# Reading a minibinder's interface, one mutation at a time

The target was a ketosteroid isomerase-like protein from Actinomycetes: MTSHPGDPDDEARRAIERRLDEILVAVQAVDMGRLTDFHLDSPKFSKFNDLPPWERQDFATAMRLEAEEFRSVSDIHGAFDDVKIDVFGPVAVVTAVFAFEAMAEGDRVASRTRVTAVMVDDGGDWKIAHEHLSDLPSPA

The starting design was a 67-residue minibinder: GNTPEDRERRRLGEQLYKKWVAEVLAKHARNPRITDAEAAAKILRIKKIVKYYAENLTPEQLRELLR

Computed backbone of the complex, before any changes:
Amino acid sequence: MTSHPGDPDDEARRAIERRLDEILVAVQAVDMGRLTDFHLDSPKFSKFNDLPPWERQDFATAMRLEAEEFRSVSDIHGAFDDVKIDVFGPVAVVTAVFAFEAMAEGDRVASRTRVTAVMVDDGGDWKIAHEHLSDLPSPA
Amino acid sequence: GNTPEDRERRRLGEQLYKKWVAEVLAKHARNPRITDAEAAAKILRIKKIVKYYAENLTPEQLRELLR
């Protein structure tokens, strides 16, 4: 990557990196209002989840089900691994592995999923416009 | 409790659990890259989520998830 003074892609990439950290903080704190604020409240929002319901979810459905899932557990630890951020002007594609661990009534629940997030620059604020969670394939 | 609404929430929760587990098992059967361990982990997540929903959602909200 070639960097220039004031390179807007470089600035966007750094902003998105900070946003990913903010998402983890919100998830681990179960601050679902803040987590919701990082998603684009628009008819253009969509989500495909790694658990049922698997149908395309709109903003209202996705935010309710995400919030309820995170509220169902405690001692949350989350991480984004293998992060790649590709900026295309006011749109970016983020791919990563989302690792999640928590406790639910004495049982450890955990997942590792591939995340594809399409982010948009909404007035200087990078928001998730689409996310897709899919199974992480086992190594061959 | 054991009000008629409480019983309906439990009934709908049981239906939701069965529906979602069946969907995960069907996906596992169709996709050889999903391991048994990954499927089991999803089923445990579903069990905990559905218990939370049965305790915290209205019957109408549960029926919407069953559609």

The site included a target loop from Asp50 to Trp54, a helix bearing Leu65, Glu68 and Glu69, and a stretch around Asp135. The binder met it mainly with its first two helices.

All structures and outcomes were computed rather than measured, with each effect judged by comparing predicted interfaces. Each candidate was built on the best design so far, called the reference, and compared with it.

## 1. Candidate L44Y

L44Y left predicted binding about the same. On the binder's second helix, Leu44 had only grazed target Val109, whereas tyrosine rested against Ala104 and Glu105. Binder Lys47 and Lys51 also gained salt bridges, but the added contacts brought no clear benefit. The starting design remained the reference.

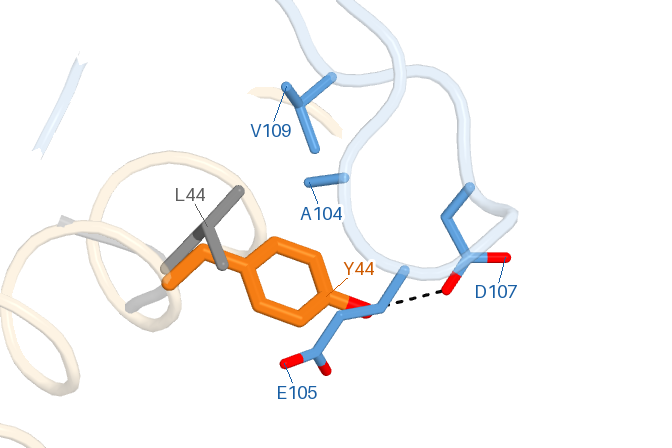
L44Y near target Ala104, Glu105 and Val109, with the old side chain gray, the new one orange and target residues blue. Dashes in these pictures mark polar contacts in a single prediction; a bond that most other predictions lack is treated as absent in the text.

## 2. Candidate K27E + K42S

K27E + K42S was a poorer predicted binder. Both lysines, one on each of the first two helices, had formed salt bridges with target Asp135. The candidate could not be placed reliably, so its contacts were unknown. Removing positive charge beside an aspartate was a plausible cause.

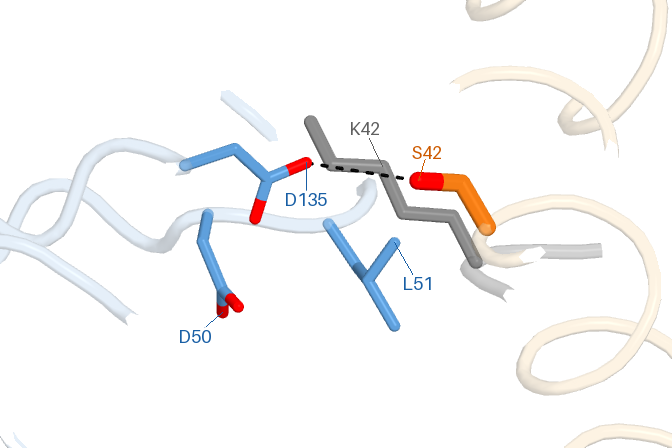
K42S with target Asp50, Leu51 and Asp135.

## 3. Candidate K27R + K42H

K27R + K42H also gave a poorer predicted binder, again with an uncertain pose. Arginine preserved the charge at binder position 27, but histidine is shorter than lysine and usually neutral. It may have failed to replace Lys42 against target Asp135, though the two mutations could not be separated.

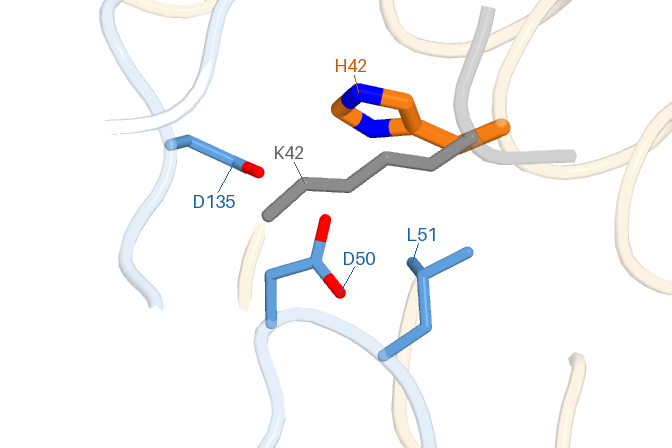
K42H beside target Asp50, Leu51 and Asp135.

## 4. Candidate E38D

E38D produced a better predicted binder and became the reference. Binder Glu38, on the second helix, had scarcely reached target Ser138. Aspartate hydrogen-bonded to both that serine's side chain and its backbone. Being one carbon shorter probably positioned the same charged group more favorably, enough to offset losses elsewhere, including the bridge from binder Lys27 to target Asp135.

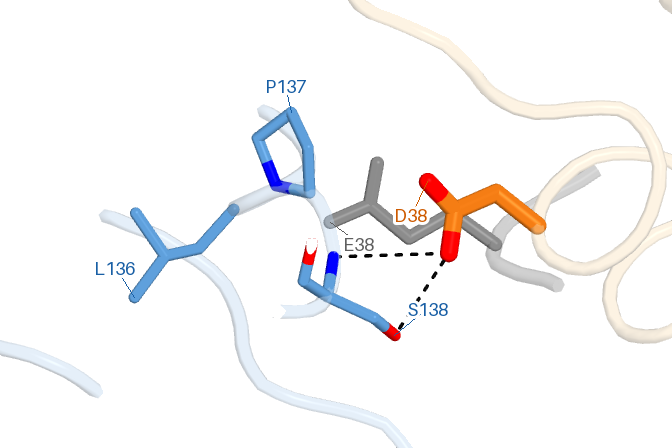
E38D near target Pro137 and Ser138.

## 5. Candidate K42S

K42S on its own was a poorer predicted binder. In the reference, binder Lys42 formed salt bridges with target Asp50 and Asp135 and hydrogen-bonded to the Asp50 backbone. Serine merely brushed Leu51. Binder Lys27 regained its bridge to Asp135, but apparently could not stand in for a long, positive side chain between the two aspartates.

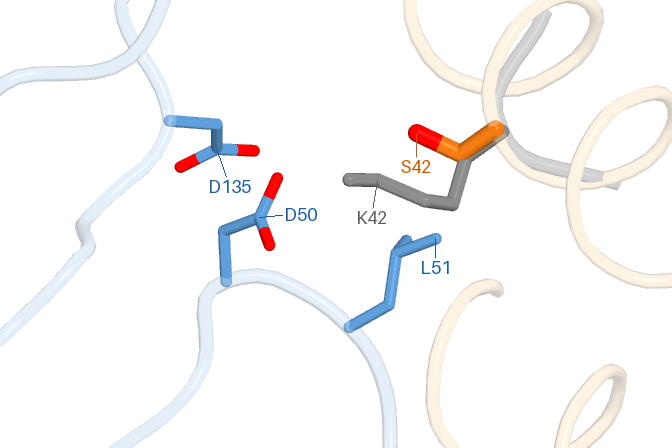
K42S with target Asp50, Leu51 and Asp135.

## 6. Candidate K42I

With K42I, the design was again a poorer predicted binder. Isoleucine made only glancing contact with target Asp135, and the lysine's polar interactions disappeared. This suggested that hydrophobic bulk was no substitute for charge and reach.

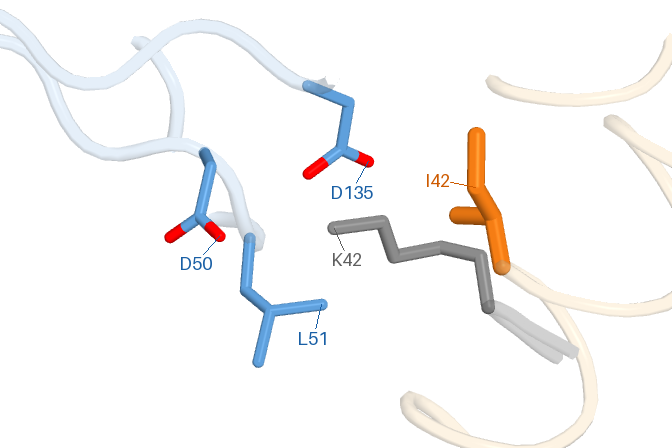
K42I beside target Asp50, Leu51 and Asp135.

## 7. Candidate H28K + K42S

The pair H28K + K42S made a poorer predicted binder. Binder position 28, on the first helix, had no lasting target contact as either histidine or lysine, while Ser42 again lost the bridges to both target aspartates. Adding a lysine elsewhere did not restore what Lys42 had supplied.

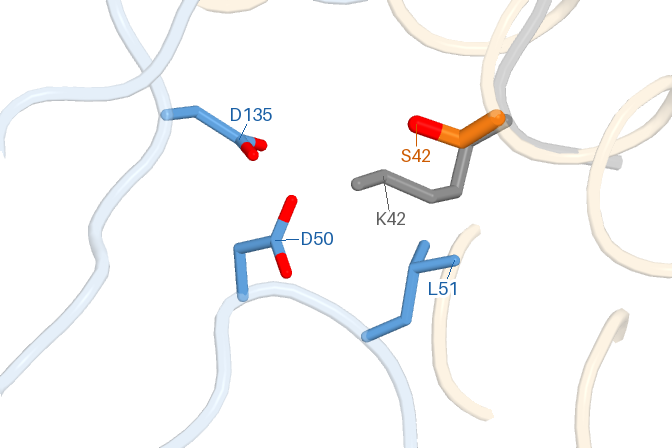
K42S near target Asp50, Leu51 and Asp135.

## 8. Candidate R45L

R45L was a poorer predicted binder. Binder Arg45, a helical turn beyond Lys42, had lain against target Leu51, whereas leucine touched Val109 instead. Losing that packing may have mattered, as may losing positive charge near target Asp50 and Glu69, both arginine partners in the starting design.

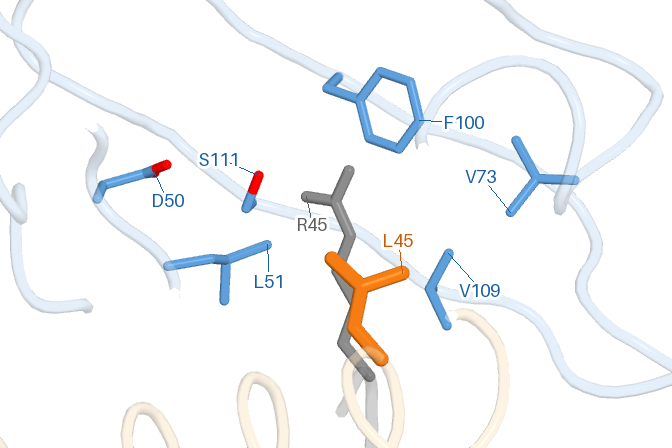
R45L with target Asp50, Leu51 and Val109.

## 9. Candidate E23Q

E23Q was neither a better nor a poorer predicted binder, and was not kept. On the binder's first helix, Glu23 had both leaned on target Trp54 and hydrogen-bonded to it. The similarly shaped glutamine retained only the packing, suggesting that the charge and hydrogen bond contributed little.

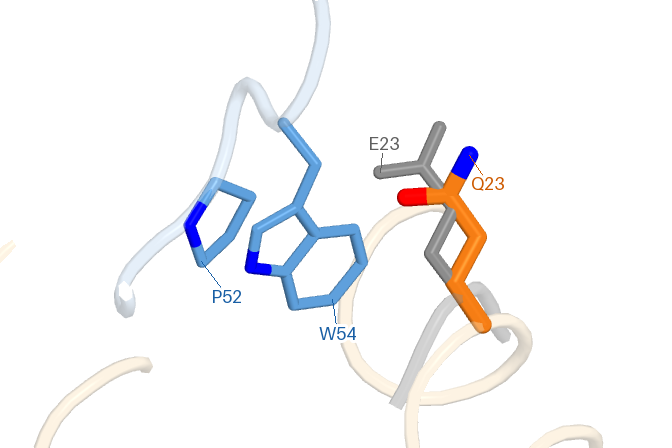
E23Q beside target Pro52 and Trp54.

## 10. Candidate R30K + E55R

R30K + E55R was a better predicted binder, and both mutations entered the reference. Binder position 30 had no stable target contact before or after. On the second helix, Glu55 had sat near the like-charged target Glu105, and arginine turned that pairing into a salt bridge. Binder Tyr52 also gained a hydrogen bond to target Glu68. Relief of repulsion was a plausible explanation, although neither mutation was tried alone.

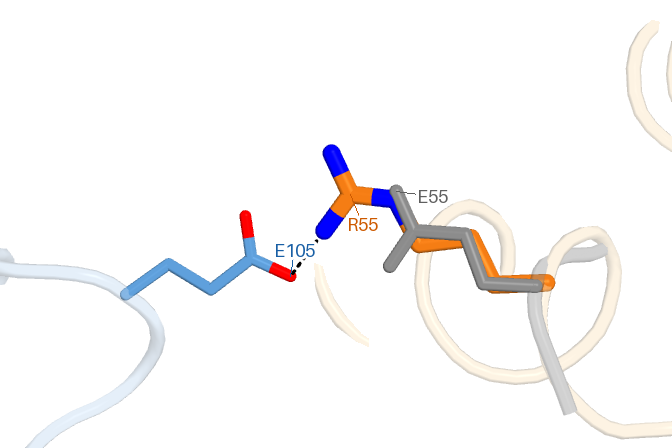
E55R with target Glu105.

## 11. Candidate K42D

K42D yielded a much poorer predicted binder. The new aspartate touched target Leu51, but lost the lysine's bridges to Asp50 and Asp135 and put negative charge beside Asp135. Attraction had probably given way to repulsion.

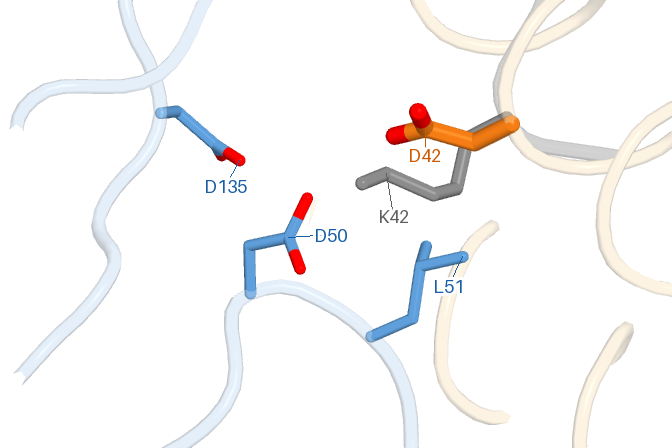
K42D near target Asp50, Leu51 and Asp135.

## 12. Candidate R45F + Y52K

R45F + Y52K was a far poorer predicted binder. Binder Arg45 had packed against target Leu51 and Val109, while Tyr52, farther along the same helix, had hydrogen-bonded to Glu68 and touched Arg71 and Ser72. No dependable pose emerged, leaving it unclear whether one mutation or both disrupted the fit.

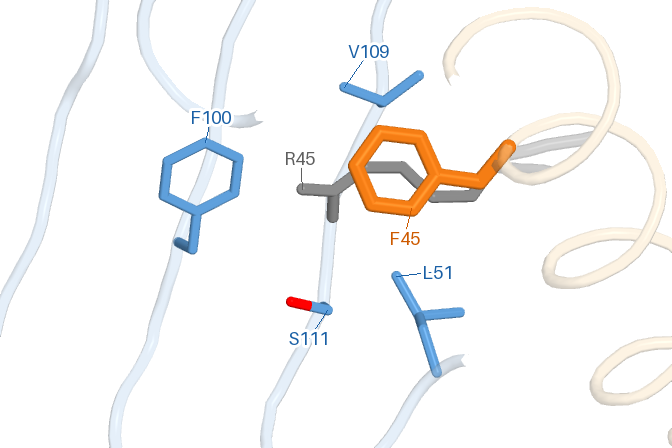
R45F with target Leu51 and Val109.

## 13. Candidate L65I

L65I made a markedly poorer predicted binder. Leu65, on the binder's third helix, had contacted target Pro53 and the target's own Leu65. Isoleucine kept only the leucine contact. Its branching nearer the backbone may have altered the fit, but one lost contact hardly explained so large a decline.

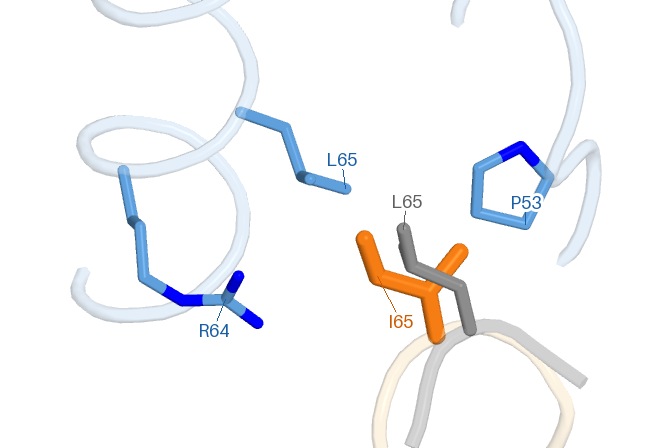
L65I beside target Pro53 and Leu65.

## 14. Candidate I46M

A much poorer predicted binder came from I46M. On the binder's second helix, Ile46 had rested against target Pro52, whereas methionine found no consistent contact. Binder Lys42 also lost its bridge to target Asp50. The spot seemed to suit a compact, branched side chain better than a long, flexible one.

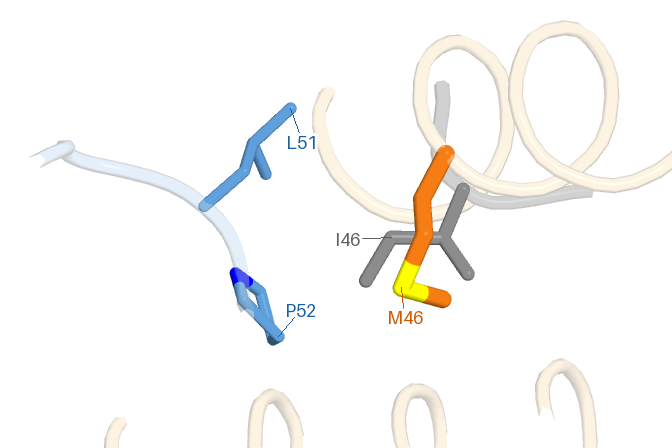
I46M near target Leu51 and Pro52.

## 15. Candidate K42T

K42T was a far poorer predicted binder. Threonine only skimmed target Leu51 and Asp135, forming none of the lysine's salt bridges or its backbone hydrogen bond. Like serine, it was probably too short and lacked the charge to engage the aspartates.

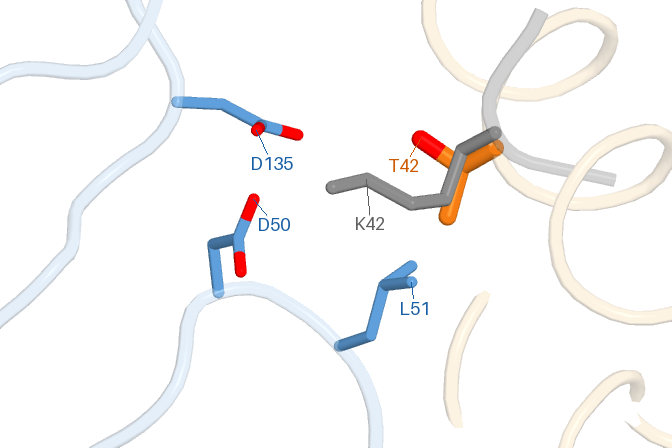
K42T with target Asp50, Leu51 and Asp135.

## 16. Candidate I46F

I46F also proved a much poorer predicted binder. Its pose was too uncertain to show what replaced the contact between binder Ile46 and target Pro52. Together with methionine, the bulky ring suggested that hydrophobicity alone was insufficient here and that shape mattered.

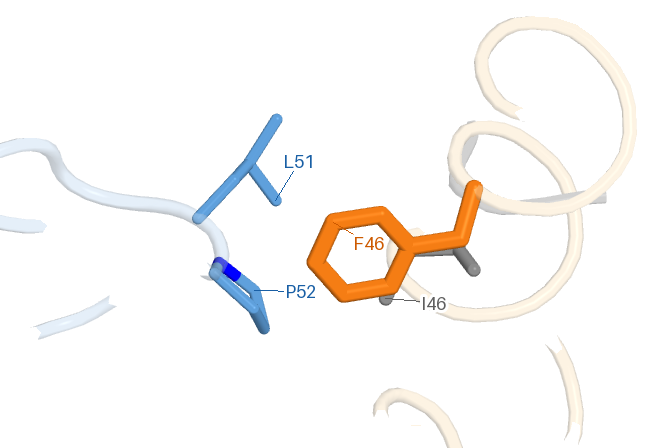
I46F beside target Leu51 and Pro52.

## 17. Candidate I49N

I49N was a far better predicted binder and became the reference. Ile49, on the binder's second helix, had pressed a hydrocarbon side chain against charged target Glu69. Asparagine kept the contact and added a hydrogen bond, while binder Arg45 regained its salt bridge to Glu69. Giving that carboxylate polar partners probably outweighed the loss of bridges from binder Lys42 and Lys48 to target Asp50 and Asp107, respectively.

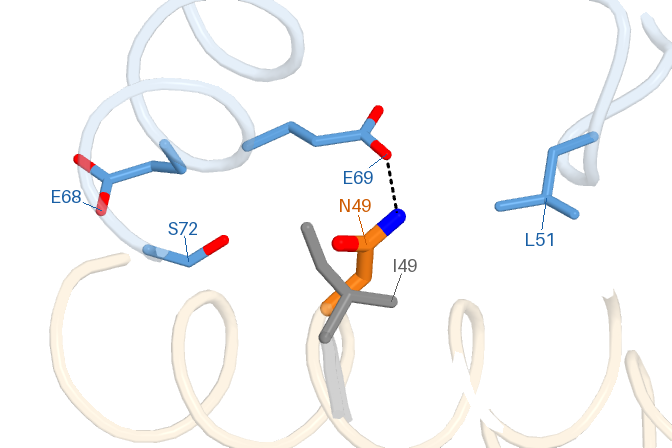
I49N near target Glu68, Glu69 and Ser72.

## 18. Candidate K42R + L57K

K42R + L57K gave a much poorer predicted binder. Arginine preserved the lysine's contacts with target Leu51 and Asp135. In a binder loop, Leu57 had packed against target Arg64, but Lys57 lost that contact and formed a salt bridge with target Glu55. The whole pose shifted, and neither mutation could be assigned the decline alone.

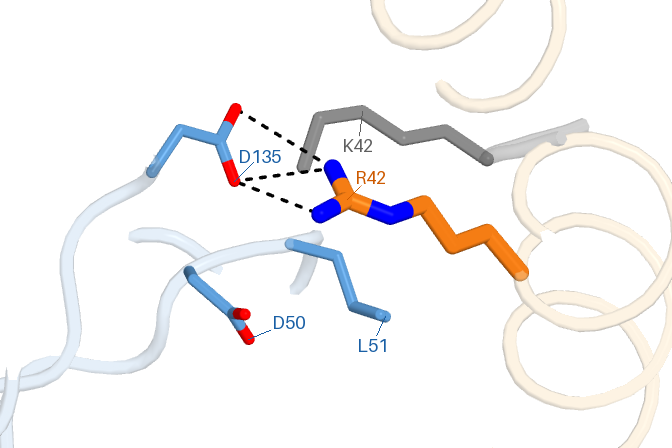
K42R with target Asp50, Leu51 and Asp135.

## 19. Candidate R33P + L65F

R33P + L65F was a far poorer predicted binder. Binder loop position 33 only grazed target Pro137 before and after. Phe65 touched target Pro53 and Thr61 as well as Leu65, yet binder Asn49 lost its hydrogen bond to target Glu69. The larger ring or the rigid proline may have disturbed the fit despite the extra packing.

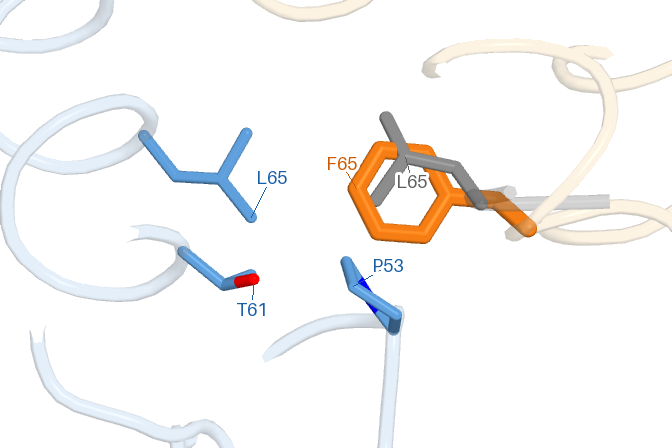
L65F beside target Pro53, Thr61 and Leu65.

## What this target wants from a binder

The best design was candidate 17, carrying R30K + E38D + I49N + E55R: GNTPEDRERRRLGEQLYKKWVAEVLAKHAKNPRITDADAAAKILRIKKNVKYYARNLTPEQLRELLR

It was a far better predicted binder than the starting design, with a confidently modelled interface.

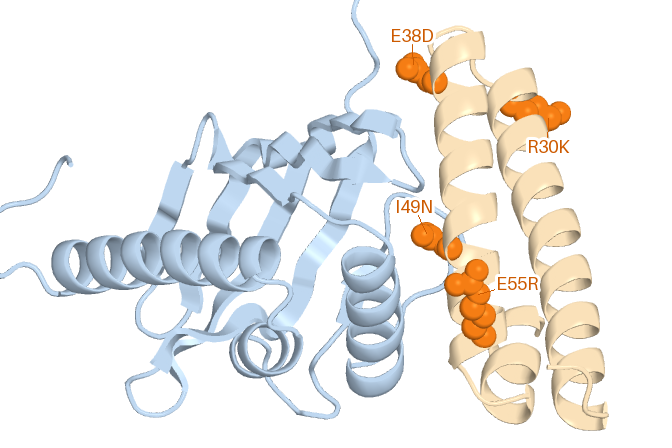
The final complex, with the target pale blue, the binder pale orange and side chains that differ from the start as orange spheres.

The predictions favored polar partners for the target's acidic residues, supplied mainly by the binder's second helix: Lys42 for Asp135, Arg45 for Asp50 and Glu69, and Asn49 for Glu69. The short binder Asp38 suited target Ser138. Positive charge near target Glu105 also appeared helpful, although in the final model that salt bridge came from binder Lys51 rather than Arg55.

Hydrophobic contacts seemed to need particular shapes: binder Ile46 against target Leu51 and Pro52, and binder Leu65 against target Leu65. Binder Trp20 also covered target Pro52 and Pro53, but was never varied. Positions 23 and 44 each tolerated the one substitution tried.

The predictions argued against neutral or acidic residues at binder position 42, hydrophobic replacements at 45, and methionine or phenylalanine at 46. They also favored keeping leucine at 65 and not placing a hydrocarbon side chain against target Glu69. Extra contacts alone did not make a better predicted binder; matching charge and shape appeared to count for more.